The target was ribosomal protein L7Ae from Bacillota.

Target sequence: MQDRILALLGIAARAGKIVSGGFSAEEAVRSRKARLVIIAKDAKNNTIKKFTDKCSFYKIPVCFYGSKDTLGHAVGREDRACVAVTDRGLAESIERLFEDLGKGGCDGNENQ

Starting nanobody, numbered sequentially along the chain: EVQLVESGGGLVQAGGSLRLSCVASGIINAGIIAAWYRQPPGNERDWVATIRFDKTKYADSVKGRFTVSRDNAKNTLYLQMNSLEPEDTATYYCWDKINNIWGQGTLVTVSS

A model of the two together, with the target as the first chain:
Amino acid sequence: MQDRILALLGIAARAGKIVSGGFSAEEAVRSRKARLVIIAKDAKNNTIKKFTDKCSFYKIPVCFYGSKDTLGHAVGREDRACVAVTDRGLAESIERLFEDLGKGGCDGNENQ
Amino acid sequence: EVQLVESGGGLVQAGGSLRLSCVASGIINAGIIAAWYRQPPGNERDWVATIRFDKTKYADSVKGRFTVSRDNAKNTLYLQMNSLEPEDTATYYCWDKINNIWGQGTLVTVSS
Repeated sequence: MQDRILALLGIAARAGKIVSGGFSAEEAVRSRKARLVIIAKDAKNNTIKKFTDKCSFYKIPVCFYGSKDTLGHAVGREDRACVAVTDRGLAESIERLFEDLGKGGCDGNENQ
Repeated sequence: EVQLVESGGGLVQAGGSLRLSCVASGIINAGIIAAWYRQPPGNERDWVATIRFDKTKYADSVKGRFTVSRDNAKNTLYLQMNSLEPEDTATYYCWDKINNIWGQGTLVTVSS
């Protein structure tokens, strides 16, 4: 209710459009099924580096948002350092929310 | 509220050097993916340099003269500015991408 980005991630999860978990999210990026990746702000450095490098290579946008706890809860799971949105429309809606609500982690024009 | 704090600006003659500092007190993952921007008087904010883990990138106008670095023990980002020119006159800002936070800026004035 109060967090529009987390709420939309919950909608995406219930629609079967979220992939989470380290190996599964990496596979979604590699296969280009991922349309947007969201990384928790408190993710470990190796997780941040892995996903930002892979998403840069496959040209998939990355946003930093929430915590491992709040991302996990939003998608109906325990702690999640990273979630991948696999639906183009939902990914675009989430990106617009980042733009509308302020300068989220998607707001940079420099990926490397 | 948590913020970045820049320091080290001042008045310097053309050809001189300054080192700017950006301190991130208690901000998780701050400085891992970060940038320096500058805003010349009466102009828009321009990108200067980016640091992403161990990789750095620079705007063409500052390559060879400016160096960005990070001291993880002090949680501090630096911008070493050498061979300063009057066109480098600006307010310099640091930005942390993961947390999407800006510093308050530090003014650099380069006299001819």

All structures and effects on binding were computed rather than measured.

The first mutant changed the nanobody's Asn29 to Ser and Ile33 to Leu, both in CDR1, and was predicted to bind far worse than the start. Asn29 had hydrogen-bonded to the backbone of target Lys41 and Ala43 and rested against Ile48, while Ile33 had touched target Phe64. No reliable binding mode emerged. Serine may have been too short to replace the amide, although either substitution could have been responsible.

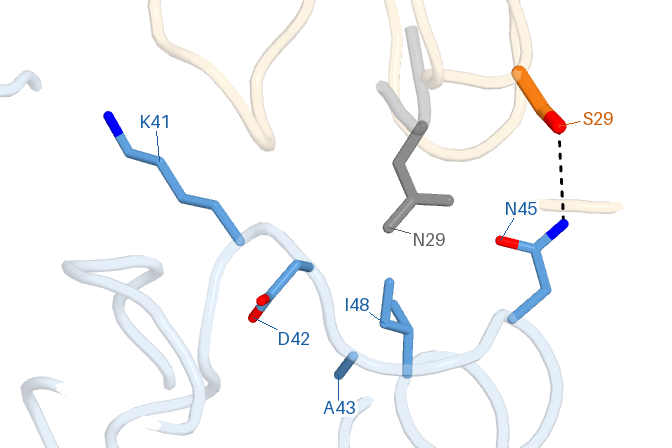
Asn29 to Ser near target Lys41, Ala43 and Ile48, with the old side chain gray, the new one orange and target residues blue. These views use one predicted model apiece and draw its polar contacts as dashes; a bond that most other predictions lack is treated as absent in the text.

Combining Asn29 to Ala with Asn100 to Asp was also expected to reduce affinity sharply. Alanine had no polar side chain to offer the target backbone, and aspartate put a charge where CDR3 had met target Lys103 and Gly104. The complex could not be placed with confidence, leaving the new contacts unknown.

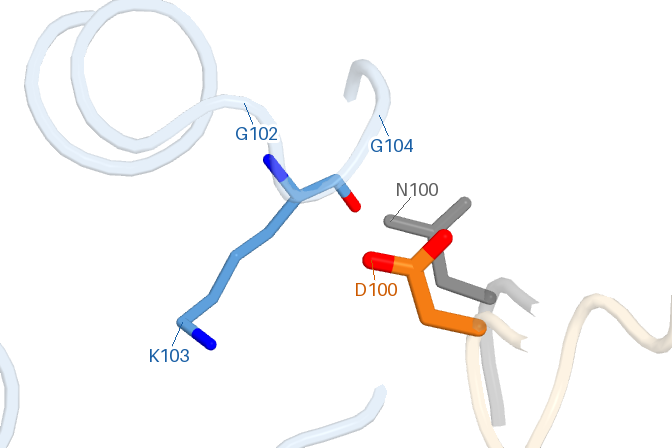
Asn100 to Asp beside target Gly102, Lys103 and Gly104.

A mutant carrying Ile33 to Phe, Asp54 to Gly and Asn100 to Asp came out behind in the prediction. Phe33 reached target Thr52 as well as Phe64, the hydrogen bond from position 100 moved from the backbone of target Lys103 to that of Gly104, and position 54 made no lasting contact in either form. CDR2 gained polar contacts, but Ile28 left target Asp42 and Asn29 lost its backbone bonds, suggesting that CDR1 had been unseated.

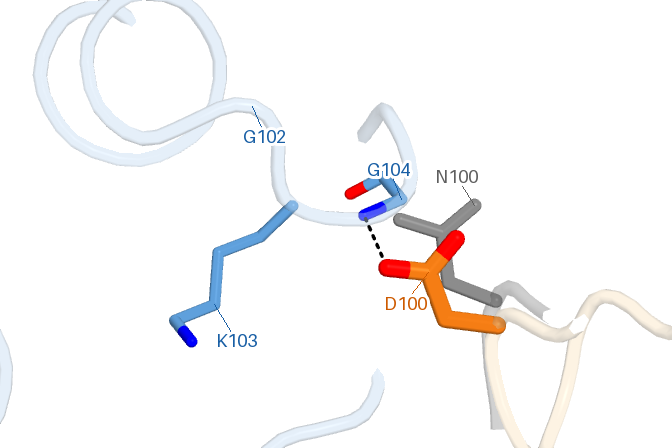
Asn100 to Asp with the target segment from Gly102 to Gly104.

Ile98 to Asp, alone, was predicted to impair binding severely. This CDR3 isoleucine had nestled among target Lys41, Ile48 and Phe64, and without it no convincing complex formed. A carboxylate was probably too costly to strip of water on so hydrophobic a patch, even with a lysine nearby.

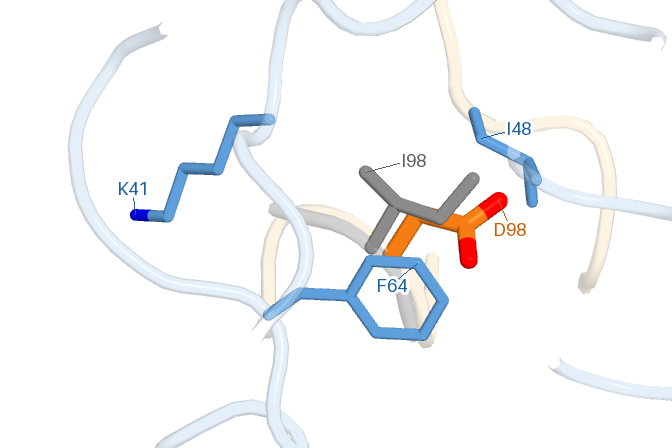
Ile98 to Asp, overlaid on the earlier pose, among target Lys41, Ile48 and Phe64.

With Lys57 to Asn, Lys97 to Asn and Asn100 to Glu, the nanobody underperformed badly in silico. Lys57 had grazed target Gln112, Lys97 had leaned on Phe64, and Asn100 had bonded to the Lys103 backbone. Shortening Lys97 may have removed useful packing, but the mutant's position was too uncertain to tell.

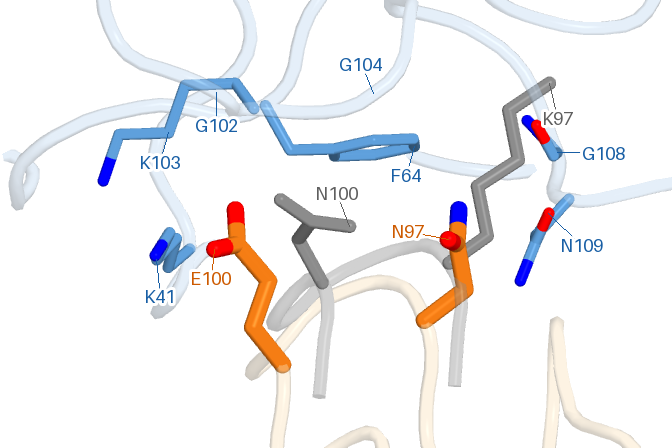
Asn100 to Glu and Lys97 to Asn near target Lys41, Phe64 and Lys103.

Ile28 to Leu together with Ile33 to Thr fell far behind in the prediction. The isoleucines had touched target Asp42 and Phe64, respectively, and the mutant found no well-defined orientation. Threonine, smaller and more polar, plausibly covered the aromatic ring less well.

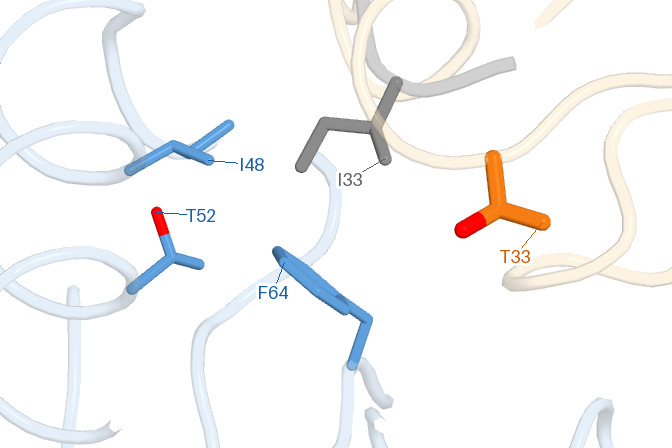
Ile33 to Thr facing target Ile48, Thr52 and Phe64.

A large reduction in affinity was expected from Ile33 to His with Arg52 to Thr. The CDR2 arginine had packed against and hydrogen-bonded to target Thr52 and formed a salt bridge with Asp53. Threonine lacked that reach and charge, while histidine brought polarity to the position facing target Phe64. No dependable structure was obtained, and the effects could not be separated.

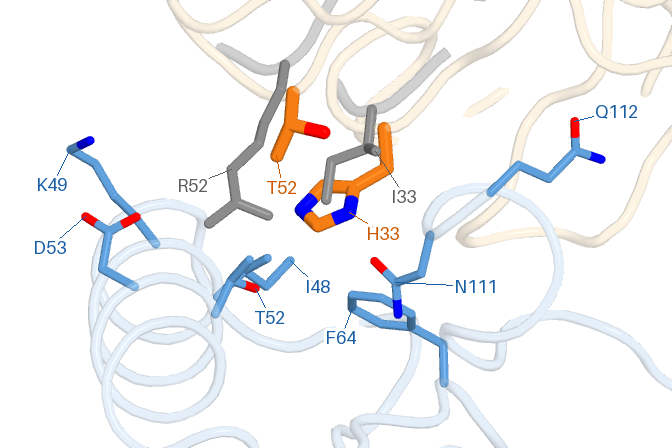
Arg52 to Thr and Ile33 to His near target Thr52, Asp53 and Phe64.

The mutant pairing Ile33 to Asn with Phe53 to Tyr was predicted to bind much worse. Both substitutions added polar groups to nonpolar side chains, one facing target Phe64 and the other lying on Ile48 and Lys49. Weaker hydrophobic packing could explain why no clear binding mode remained.

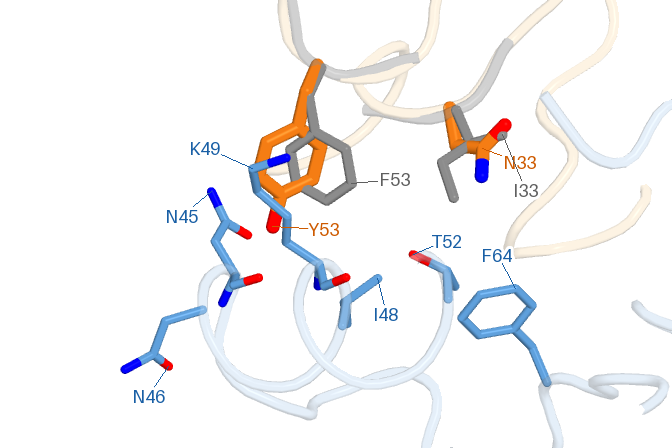
Phe53 to Tyr and Ile33 to Asn, overlaid on the earlier pose, with target Ile48, Lys49 and Phe64.

Ile33 to Met, alone, was predicted to improve binding. Methionine kept the contact with target Phe64 and extended to Thr52, although the nanobody's Arg52 lost its bond to that threonine's backbone. A longer, flexible, nonpolar chain apparently filled the space better. This mutant replaced the start as the working design.

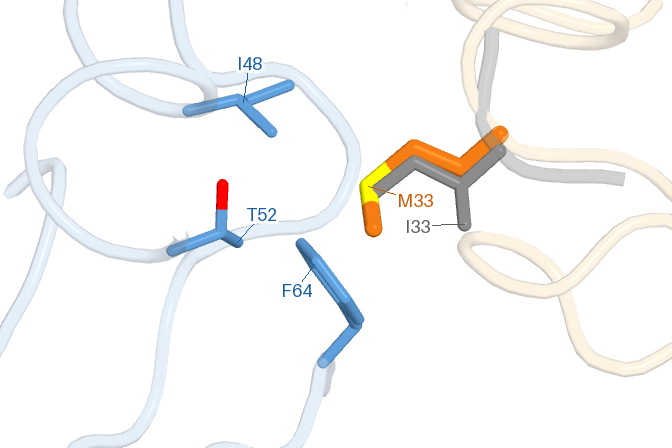
Ile33 to Met beside target Ile48, Thr52 and Phe64.

Changing Met33 to Phe left the nanobody far behind the working design in the prediction. Both side chains touched target Thr52 and Phe64, so the contacts did not explain the loss. The rigid ring may have fitted less comfortably.

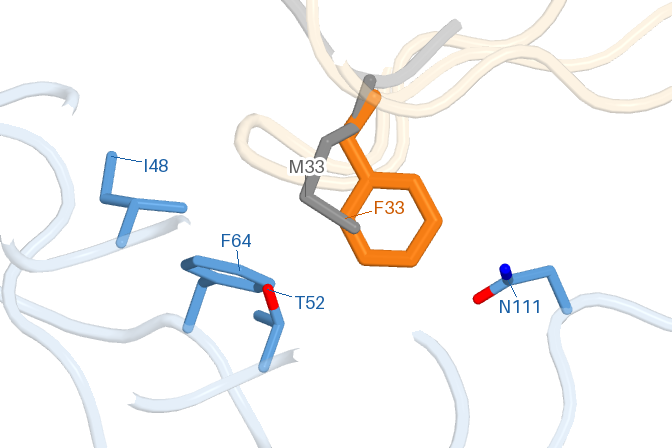
Met33 to Phe among target Ile48, Thr52, Phe64 and Asn111.

Together, Ile28 to Glu, Asn99 to Gln and Asn100 to Glu were expected to enhance affinity. Position 28 moved from target Asp42 to Lys44 and Asn45, bonding to the latter's backbone. Gln99 hydrogen-bonded to the backbone of target Lys41, a residue Asn99 had only brushed. Glu100 formed a salt bridge with the same lysine and bonded to the backbone of target Gly104 in place of Lys103. Elsewhere, Ile27, Ile32 and Arg52 picked up target Asp42, Ile48 and Asp107, respectively. Long acidic side chains seemed to suit this lysine-rich surface, though no substitution was tested alone. All three entered the working design.

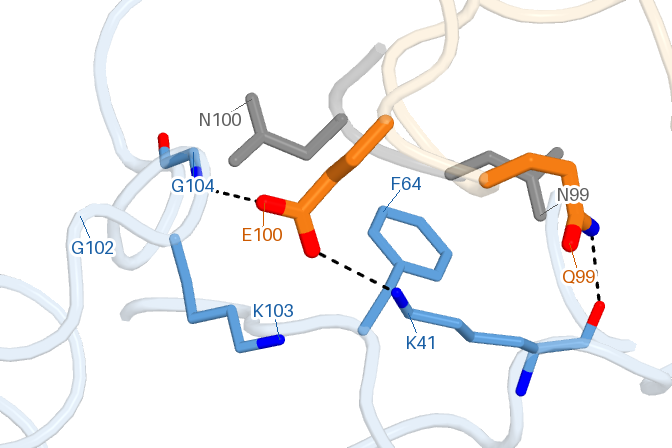
Asn100 to Glu and Asn99 to Gln near target Lys41, Lys103 and Gly104.

Asn29 to Tyr with Phe53 to Tyr underperformed by a wide margin in silico. Tyr29 merely skimmed target Asn45, giving up the bonds to Lys41 and Ala43, and Tyr53 kept target Lys49 but lost Ile48. Glu28 also let go of target Asn45, as though the bulky ring next to it had displaced the loop.

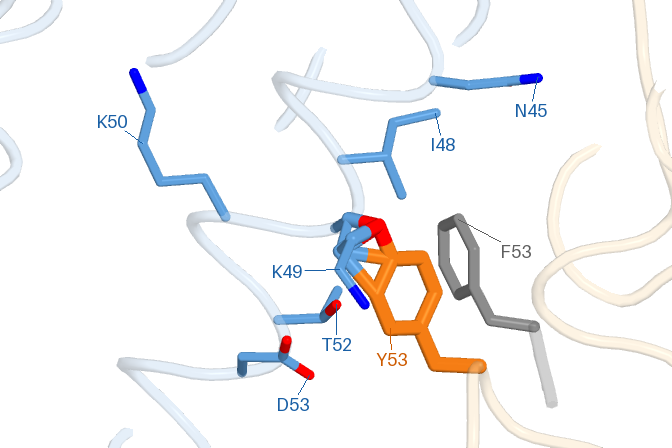
Phe53 to Tyr near target Asn45, Ile48 and Lys49.

Asn29 to Asp plus Glu100 to Met was predicted to impair binding greatly. Aspartate, similar in shape to asparagine but unable to donate a side-chain hydrogen bond, lost the bonds to the target backbone. Met100 traded the Lys41 salt bridge for packing against target Phe98 and Leu101. The whole nanobody shifted, and Ile27 and Glu28 shed contacts too.

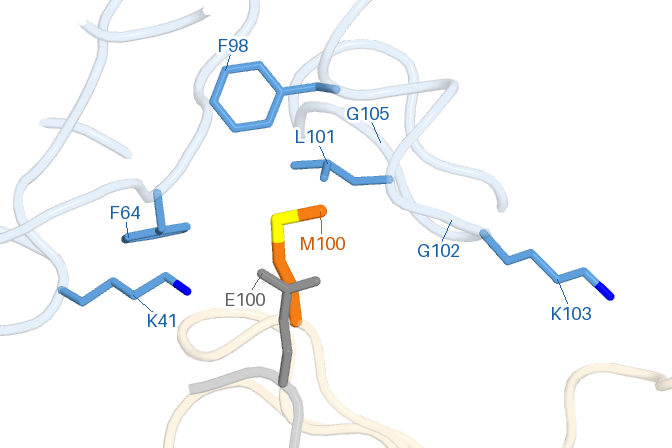
Glu100 to Met with target Lys41, Phe98, Leu101 and Lys103.

Ile32 to Trp with Arg52 to Asn outperformed the working design in silico. Trp32 lay against target Asn45 but no longer touched Ile48. Arg52, by then engaged with target Asp107 and Asn109, gave way to a residue with no persistent partner. The benefit may have come from neighbours: Asp54 formed a salt bridge with target Lys49, and both Phe53 and the Glu28 backbone gained contact with target Asn45. Both substitutions were carried forward.

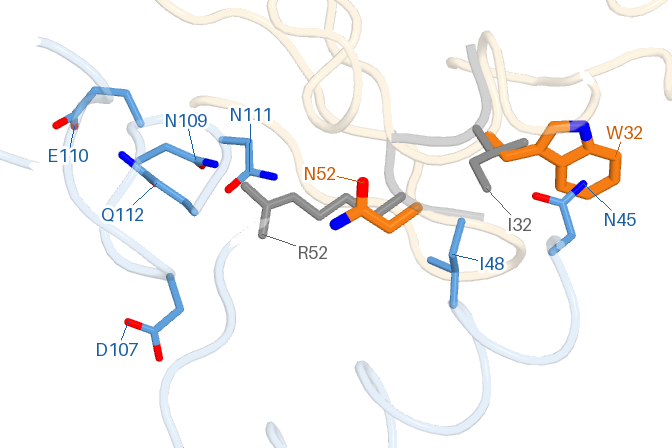
Arg52 to Asn and Ile32 to Trp with target Asn45, Ile48, Asp107 and Asn109.

A mutant with Ile27 to Met, Phe53 to Tyr and Lys97 to Leu was predicted to bind far worse. Met27 still touched target Asp42, Tyr53 bonded to the backbone of target Asn45, and Leu97 lost the lysine's faint contacts, including that with target Phe64. The bridge from Asp54 to target Lys49 disappeared, which may have contributed, but these modest changes did not fully explain so large a drop.

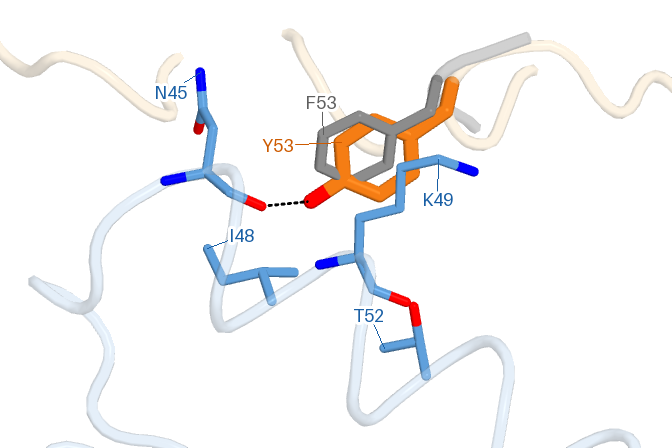
Phe53 to Tyr beside target Asn45, Ile48, Lys49 and Thr52.

Lys57 to Asn, Trp95 to Thr and Ile98 to Phe were jointly expected to reduce affinity steeply. Lys57 had held target Gln112, and Ile98 had filled the patch around target Ile48 and Phe64, where a ring may have been too large. Trp95 had no regular target partner but could have supported CDR3. The mutant could not be positioned reliably.

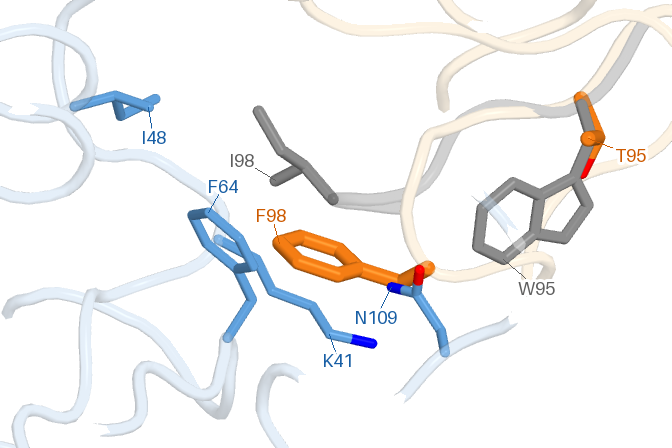
Ile98 to Phe and Trp95 to Thr, overlaid on the earlier pose, near target Lys41, Ile48 and Phe64.

Trp32 to Phe came out about level in the prediction. Either ring rested on target Asn45, suggesting that the larger indole was not essential. The working design kept tryptophan.

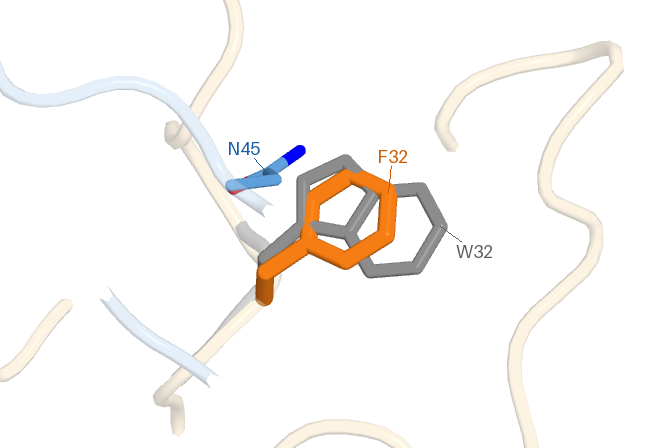
Trp32 to Phe against target Asn45.

The best design overall carried Ile28 to Glu, Ile32 to Trp, Ile33 to Met, Arg52 to Asn, Asn99 to Gln and Asn100 to Glu. It was predicted to bind far better than the start, through a confidently modelled interface.

Final nanobody: EVQLVESGGGLVQAGGSLRLSCVASGIENAGWMAAWYRQPPGNERDWVATINFDKTKYADSVKGRFTVSRDNAKNTLYLQMNSLEPEDTATYYCWDKIQEIWGQGTLVTVSS

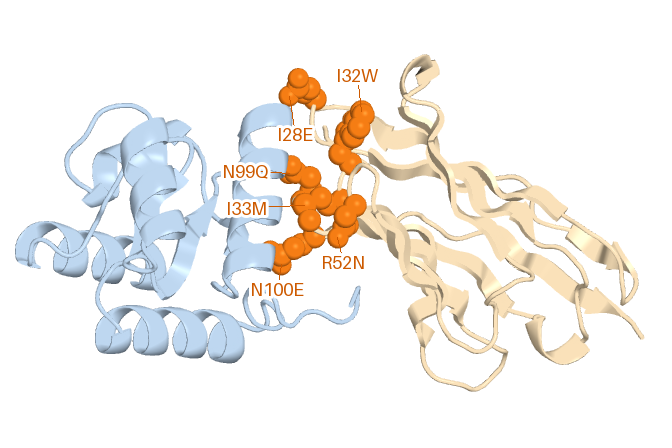
The final complex, with the target pale blue, the nanobody pale orange and side chains that differ from the start as orange spheres.

The predictions favored a hydrophobic centre over target Ile48, Thr52 and Phe64, supplied by the binder's flexible Met33, aliphatic Ile98 and aromatic Phe53, alongside an Asn29 amide bonded to the backbone of target Lys41 and Ala43. Around that centre they favored, in combination, acidic Glu28, Asp54 and Glu100 facing target lysines, Gln99 reaching the target backbone, and an aromatic residue at 32 with Asn at 52. The clearest things to avoid were aspartate at binder position 98 and phenylalanine at 33. Every mutant that replaced Asn29, made position 33 polar or put tyrosine at 53 also fell behind in the prediction, although those substitutions always came with others.